Client: My target is a DOMON-like domain-containing protein from Sphingomonadaceae: MTRLLCHPDTPCSADITISAEAVRNRRDGLYLRFIIDGAIDRIVLPPRGAPMRTDGLWQTTCCEAFLRPVGRPDYLELNFAPSTAWAAYRFDAYRAGMRTADVAPDMSRIGGIVQILVDLASLPDWHAHDWSLGLSAVIEEQDGAKSYWALRHPPGRPDFHHPDCFAMTLGAPPAP

My starting design is a 64-residue minibinder: MLTTQINRAENEKSILIFDEDGDLIGDILIRKVRRDGTDYVIIYVFRADDRGFLRLVREIKIRL

The two are predicted to dock like this:
Amino acid sequence: MTRLLCHPDTPCSADITISAEAVRNRRDGLYLRFIIDGAIDRIVLPPRGAPMRTDGLWQTTCCEAFLRPVGRPDYLELNFAPSTAWAAYRFDAYRAGMRTADVAPDMSRIGGIVQILVDLASLPDWHAHDWSLGLSAVIEEQDGAKSYWALRHPPGRPDFHHPDCFAMTLGAPPAP
Amino acid sequence: MLTTQINRAENEKSILIFDEDGDLIGDILIRKVRRDGTDYVIIYVFRADDRGFLRLVREIKIRL
């Protein structure tokens, strides 16, 4: 389990921590857990709702994962709101060729805990690769201020798409 | 034979449980939390469903 780092240009005034963990389950599954702990009453946590595809989730409190097969330029952006609303986008390269991805997660929420299973069966050409992973979150405070949290931040403004943010590697399991 | 992966942070520990084929079958999440001036340990027990998604089976709250 790894602490996400708050971007220094977007300090959070709520006394919170964000921990994230990722496990590759089988060749095509990605398990994720985000734990927001501390003064969580000071942040906007959307109430639990229906798990449905929704655009613009990053405009308030939202957990995110960026997944790329090692050695390839293409990647997924996955957004997970505490409401269990979600979005999935595919890119051909850094911020290029964006389109919706045919990847629907299972999600649950327990207080400040968000759990996700991403089924990547629709991307069979990814299964033999190790995966490079970025984990991040947007936090909206009750006064509307936003902070940006990630495993690692590039120099300059928050940019979760930046290759430096893909700071975790998940090894491919052996072939059957 | 079951295998485990232990993940930990300052106030959290998870014990992920895998079967012989490497499939995730369960998890124990242990958290230390403070609520209304009182410290608690909360133990969550999860079991994977037939799709491999971890479902909450039990929550145990221990006042410290």

How does it sit?

Consultant: All structures and binding outcomes here are computed, not measured. The binder's strands lie across the target's. Binder F46, Y44 and L56 cover target I110 and I113, while binder F53 lies between target D106 and L117. Binder E10, D23, D27, R31 and R51 form salt bridges. This is our first baseline.

Client: Are S to K at position 14 and Y to I at position 44 favourable binder substitutions?

Consultant: No, the pair is predicted to be very unfavourable. Originally, binder S14 hydrogen-bonds to target E21, and Y44 rests on target I113. This design has no reliable pose, so I cannot blame either substitution individually.

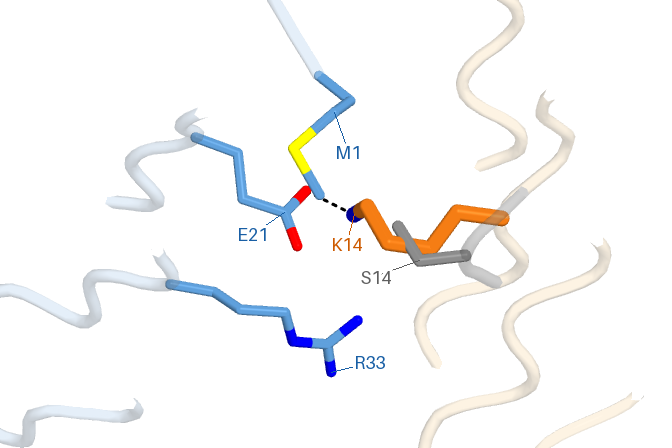
S to K at position 14 near target M1, E21 and R33, with the old side chain gray, the new orange and target residues blue. Only one of the repeated predictions is pictured each time, with dashes for its possible hydrogen bonds; the text follows the consensus of the predictions, so the two can differ.

Client: Does binding rise after R to T at position 31 and F to L at position 46?

Consultant: No, predicted binding falls sharply. In the baseline, R31 pairs with target D37 and touches I113, while binder F46 covers target I110 and Q115. Shorter side chains may fall short, but the new placement is too uncertain to tell.

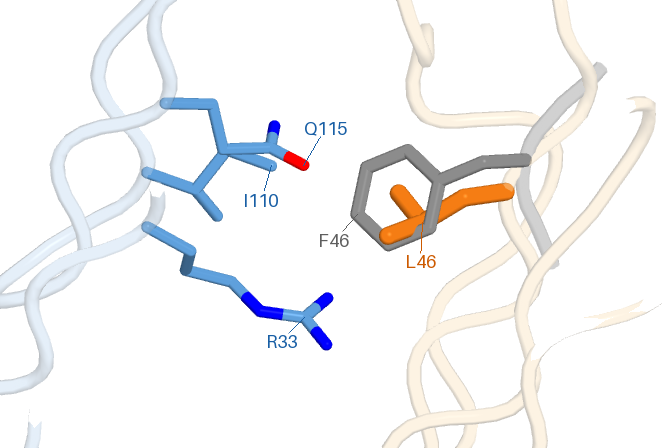
F to L at position 46, near target R33, I110 and Q115.

Client: Can I order R to A at position 31 with L to K at position 54 without losing binding?

Consultant: No, binding is expected to drop. Alanine gives up the salt bridge to target D37 and the packing on I113. Lysine keeps target Y31 and adds a backbone hydrogen bond to Q115, but brings positive charge near target R33. Either substitution could hurt.

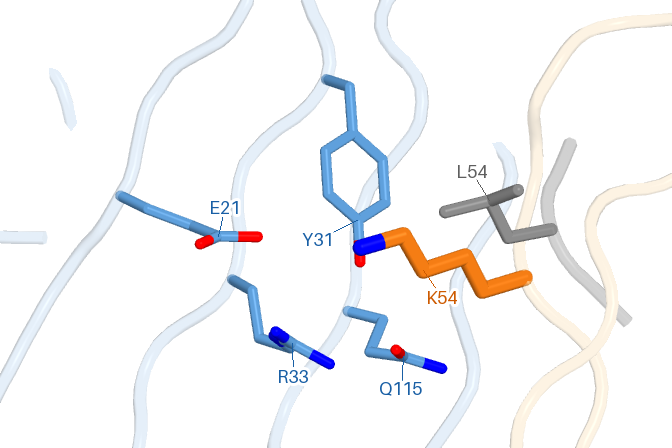
L to K at position 54, near target E21, Y31, R33 and Q115.

Client: With F to R at position 53 and L to Q at position 54, does it hold on as well?

Consultant: Yes, about as well in the prediction. Arginine keeps only target D106 from phenylalanine's broad patch, and glutamine still meets target Y31. Arginine's charge beside that aspartate may offset the lost packing.

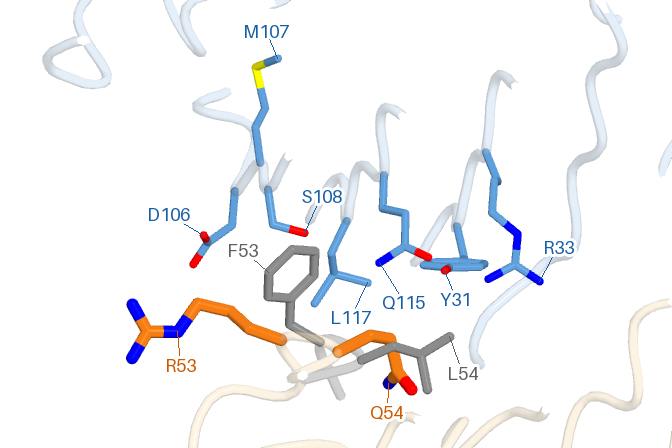
F to R at position 53 and L to Q at position 54, near target Y31, D106 and Q115.

Client: Does F to L at position 46 alone make the association less stable?

Consultant: Yes, the modelled association becomes less stable. Leucine only grazes target I110 and Q115, suggesting that it takes the larger, flat ring to span them.

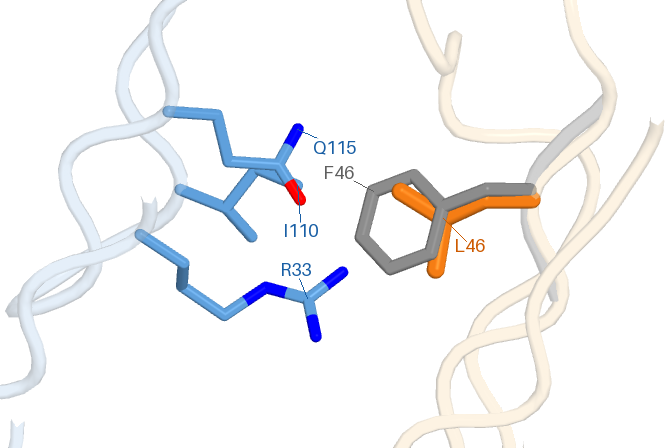
F to L at position 46, beside target R33, I110 and Q115.

Client: Is N to S at position 7 with R to M at position 31 favourable?

Consultant: Yes, it is predicted to be favourable, and both carry into the new baseline. Serine keeps the hydrogen bond to target E21 and adds one to the backbone of M1. Methionine trades the salt bridge with target D37 for packing on I35, retaining I113. A nonpolar chain plausibly suits those isoleucines, though the substitutions' effects cannot be separated.

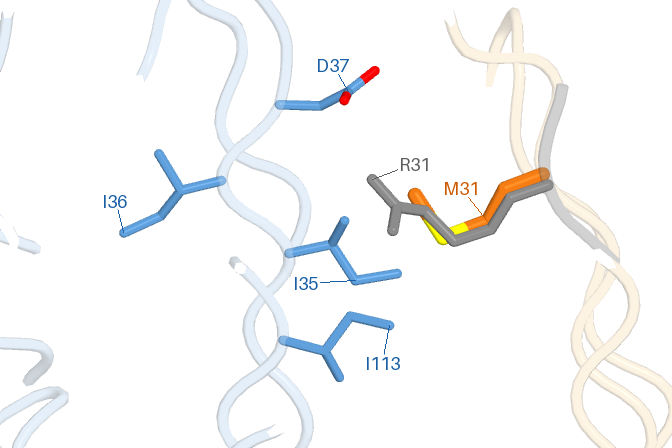
R to M at position 31, near target I35, D37 and I113.

Client: Does binding rise after E to D at position 12 and L to V at position 16?

Consultant: No, computed binding falls. Binder E12 reaches target M1 and I35, pairs with R3 and hydrogen-bonds to S19. Aspartate, one carbon shorter, makes only glancing contacts, which probably outweighs valine's closer fit against target V23.

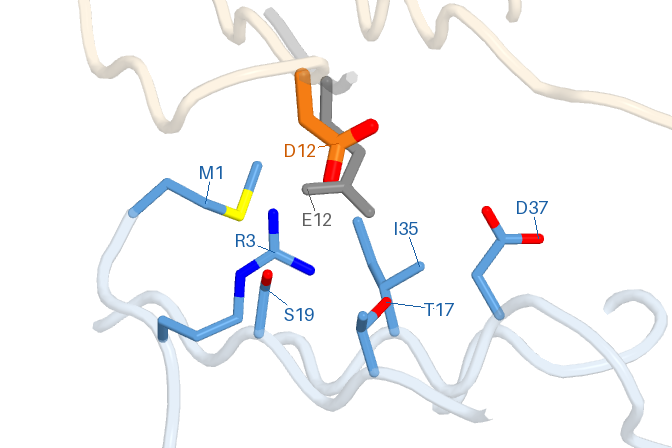
E to D at position 12, near target M1, R3, S19 and I35.

Client: Can I order A to L at position 9 without losing binding?

Consultant: Yes, binding is expected to improve, and L9 joins the baseline. Alanine touches only target M1, whereas leucine extends along M1, T2 and R3, likely burying more of the target's N-terminus.

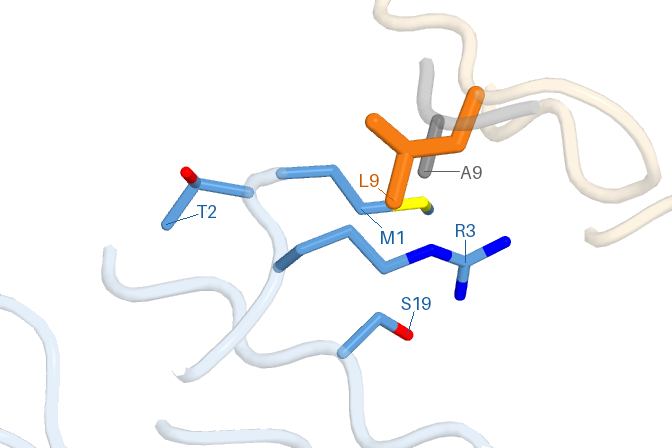
A to L at position 9, near target M1, T2 and R3.

Client: With F to M at position 53, does it hold on as well?

Consultant: Yes, its predicted hold is about the same. Methionine covers the same target patch, D106 to S108 and Q115 to L117, so a long, flexible chain seems able to replace this ring. The baseline keeps F53.

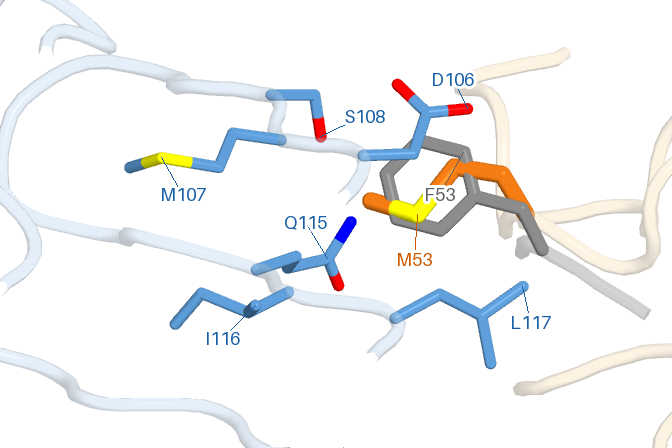
F to M at position 53, near target D106 to S108 and Q115 to L117.

Client: On this baseline, does F to L at position 46 make the association less stable?

Consultant: Yes, much less stable in the prediction. Leucine loses target I110 and only brushes Q115. Binder S7 and D23 also lose interactions with target M1 and R26, respectively, suggesting that the ring helps seat the whole binder.

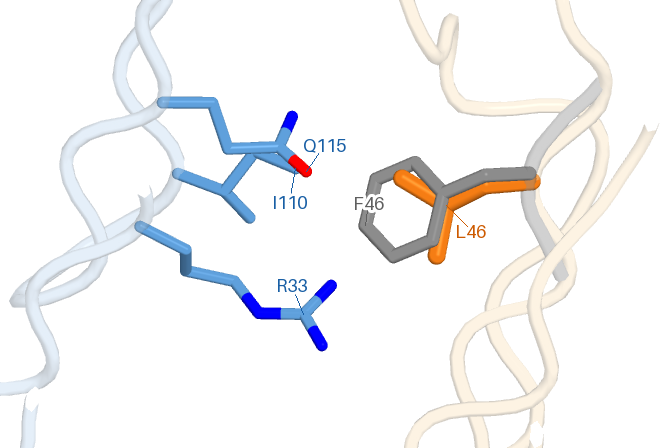
F to L at position 46, with target R33, I110 and Q115.

Client: Is R to K at position 51 with F to M at position 53 favourable?

Consultant: It is predicted to be neutral, so the baseline stays. Lysine loses the salt bridge to target D106, while methionine preserves the ring's contacts. Binder R55 now pairs with that aspartate, perhaps compensating, although binder D49 brings a like charge close.

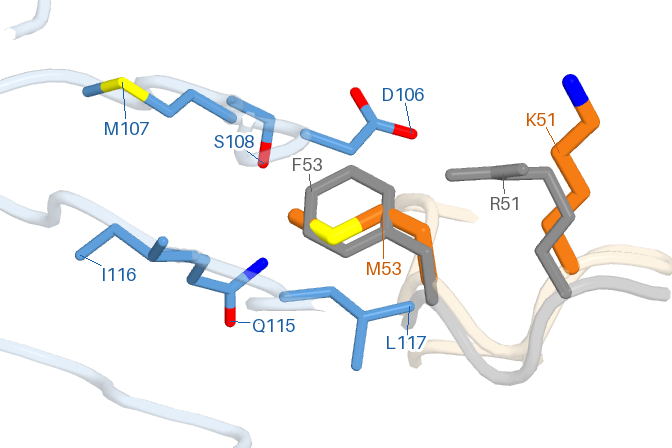
R to K at position 51 and F to M at position 53, near target D106, Q115 and L117.

Client: Does binding rise after L to R at position 16 and F to S at position 46?

Consultant: No, modelled binding falls steeply. Arginine pairs with target E21 and rests on V23, both of which leucine hardly reaches. Serine, however, makes no lasting contact, and uncovering target I110 and Q115 probably dominates.

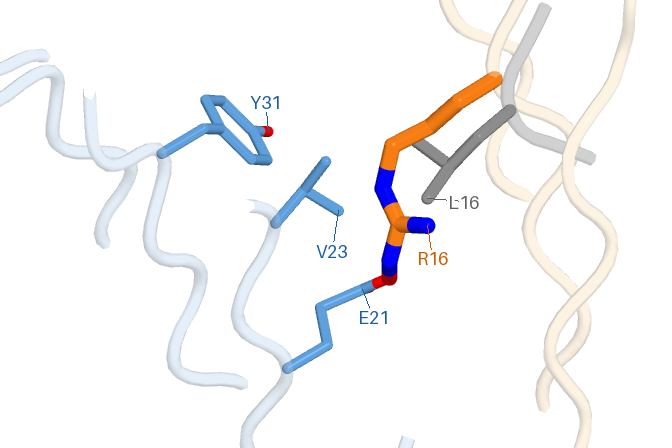
L to R at position 16, near target E21, V23 and Y31.

Client: Can I order E to P at position 10 without losing binding?

Consultant: No, binding is predicted to drop. On this baseline, either residue only skims target R3, so contacts don't explain it. Proline may constrain this binder loop awkwardly.

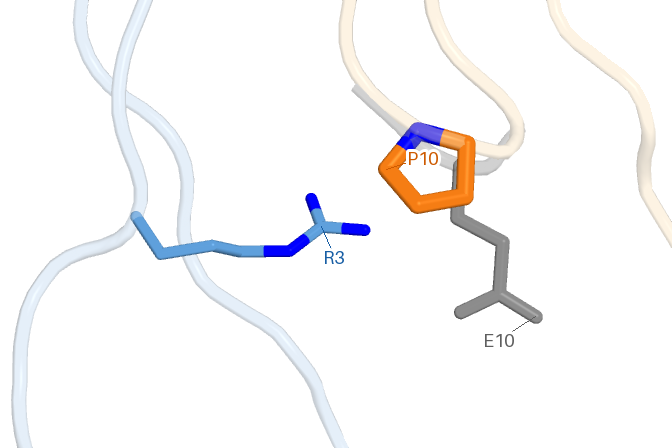
E to P at position 10, near target R3.

Client: With R to K at position 51 alone, does it hold on as well?

Consultant: Yes, about as well, as computed. This loop's salt bridge to target D106 fades to a light touch, suggesting that it contributes little. The baseline keeps R51.

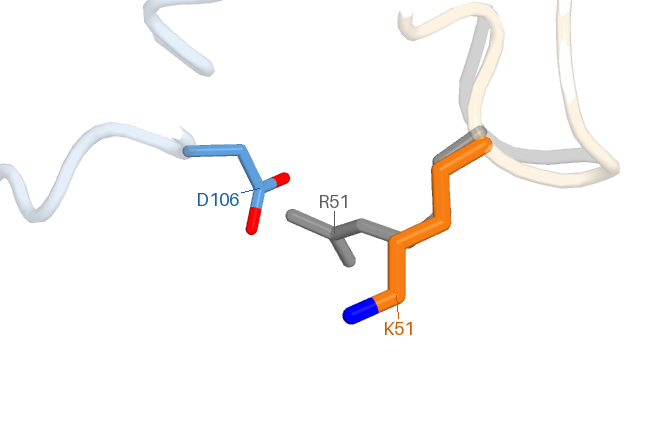
R to K at position 51, near target D106.

Client: Does F to V at position 53 make the association less stable?

Consultant: Yes, predicted stability declines. Valine keeps target D106 and M107 but loses S108 and Q115 to L117. It seems too short for this patch, even though binder L54 gains backbone hydrogen bonds.

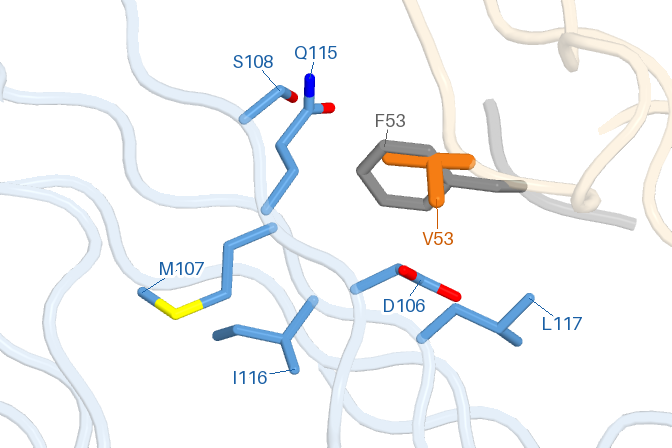
F to V at position 53, near target D106 to S108 and Q115 to L117.

Client: Is M to N at position 31 favourable?

Consultant: No, it is predicted to be unfavourable. Methionine lies against target I35, D37 and I113, while asparagine scarcely reaches I35. A short polar chain probably suits the isoleucines poorly.

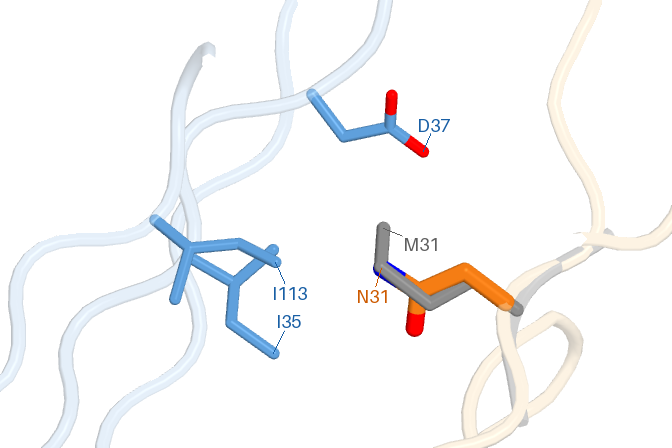
M to N at position 31, near target I35, D37 and I113.

Client: Does binding rise after E to P at position 10 with R to K at position 51?

Consultant: No, computed binding falls. Proline grazes target R3 as glutamate does, and lysine here keeps the salt bridge to target D106. Contacts offer no explanation, but the single substitutions point to proline.

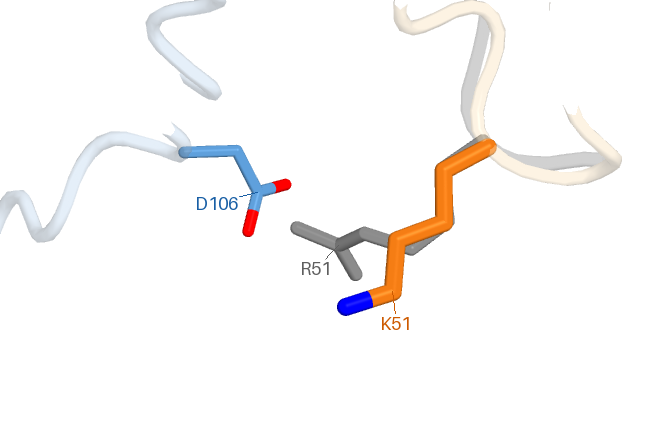
R to K at position 51, beside target D106.

Client: Which design is best overall?

Consultant: The one with N to S at position 7, A to L at position 9 and R to M at position 31. Its interface is confidently modelled, and it is predicted to bind far better than the start: MLTTQISRLENEKSILIFDEDGDLIGDILIMKVRRDGTDYVIIYVFRADDRGFLRLVREIKIRL

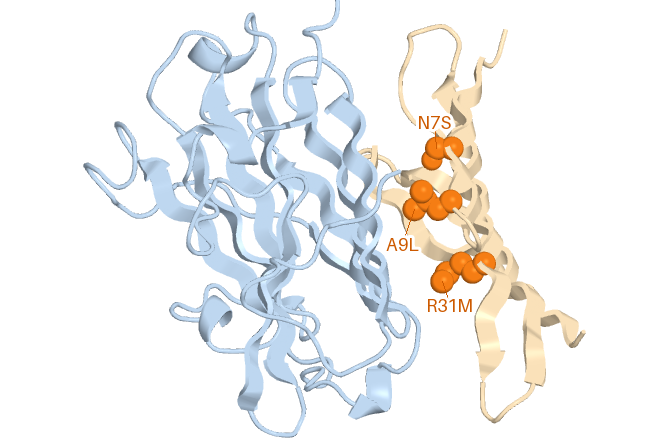
The final complex, target pale blue and binder pale orange, with substituted side chains as orange spheres.

Client: What does this target want from a binder?

Consultant: The predictions favour side chains long enough to cover its surface. Keep binder F46 over target I110 and Q115, since every design replacing it fares worse. They favour leucine at binder position 9 against the target's N-terminus, methionine at 31 across target I35 and I113, and probably glutamate at 12 to reach target R3 and S19.

Binder position 53 accepts phenylalanine or methionine, and even arginine alongside Q54, while 51 accepts arginine or lysine. The predictions argue against leucine or serine at 46, valine at 53, short side chains at 31 and proline at 10.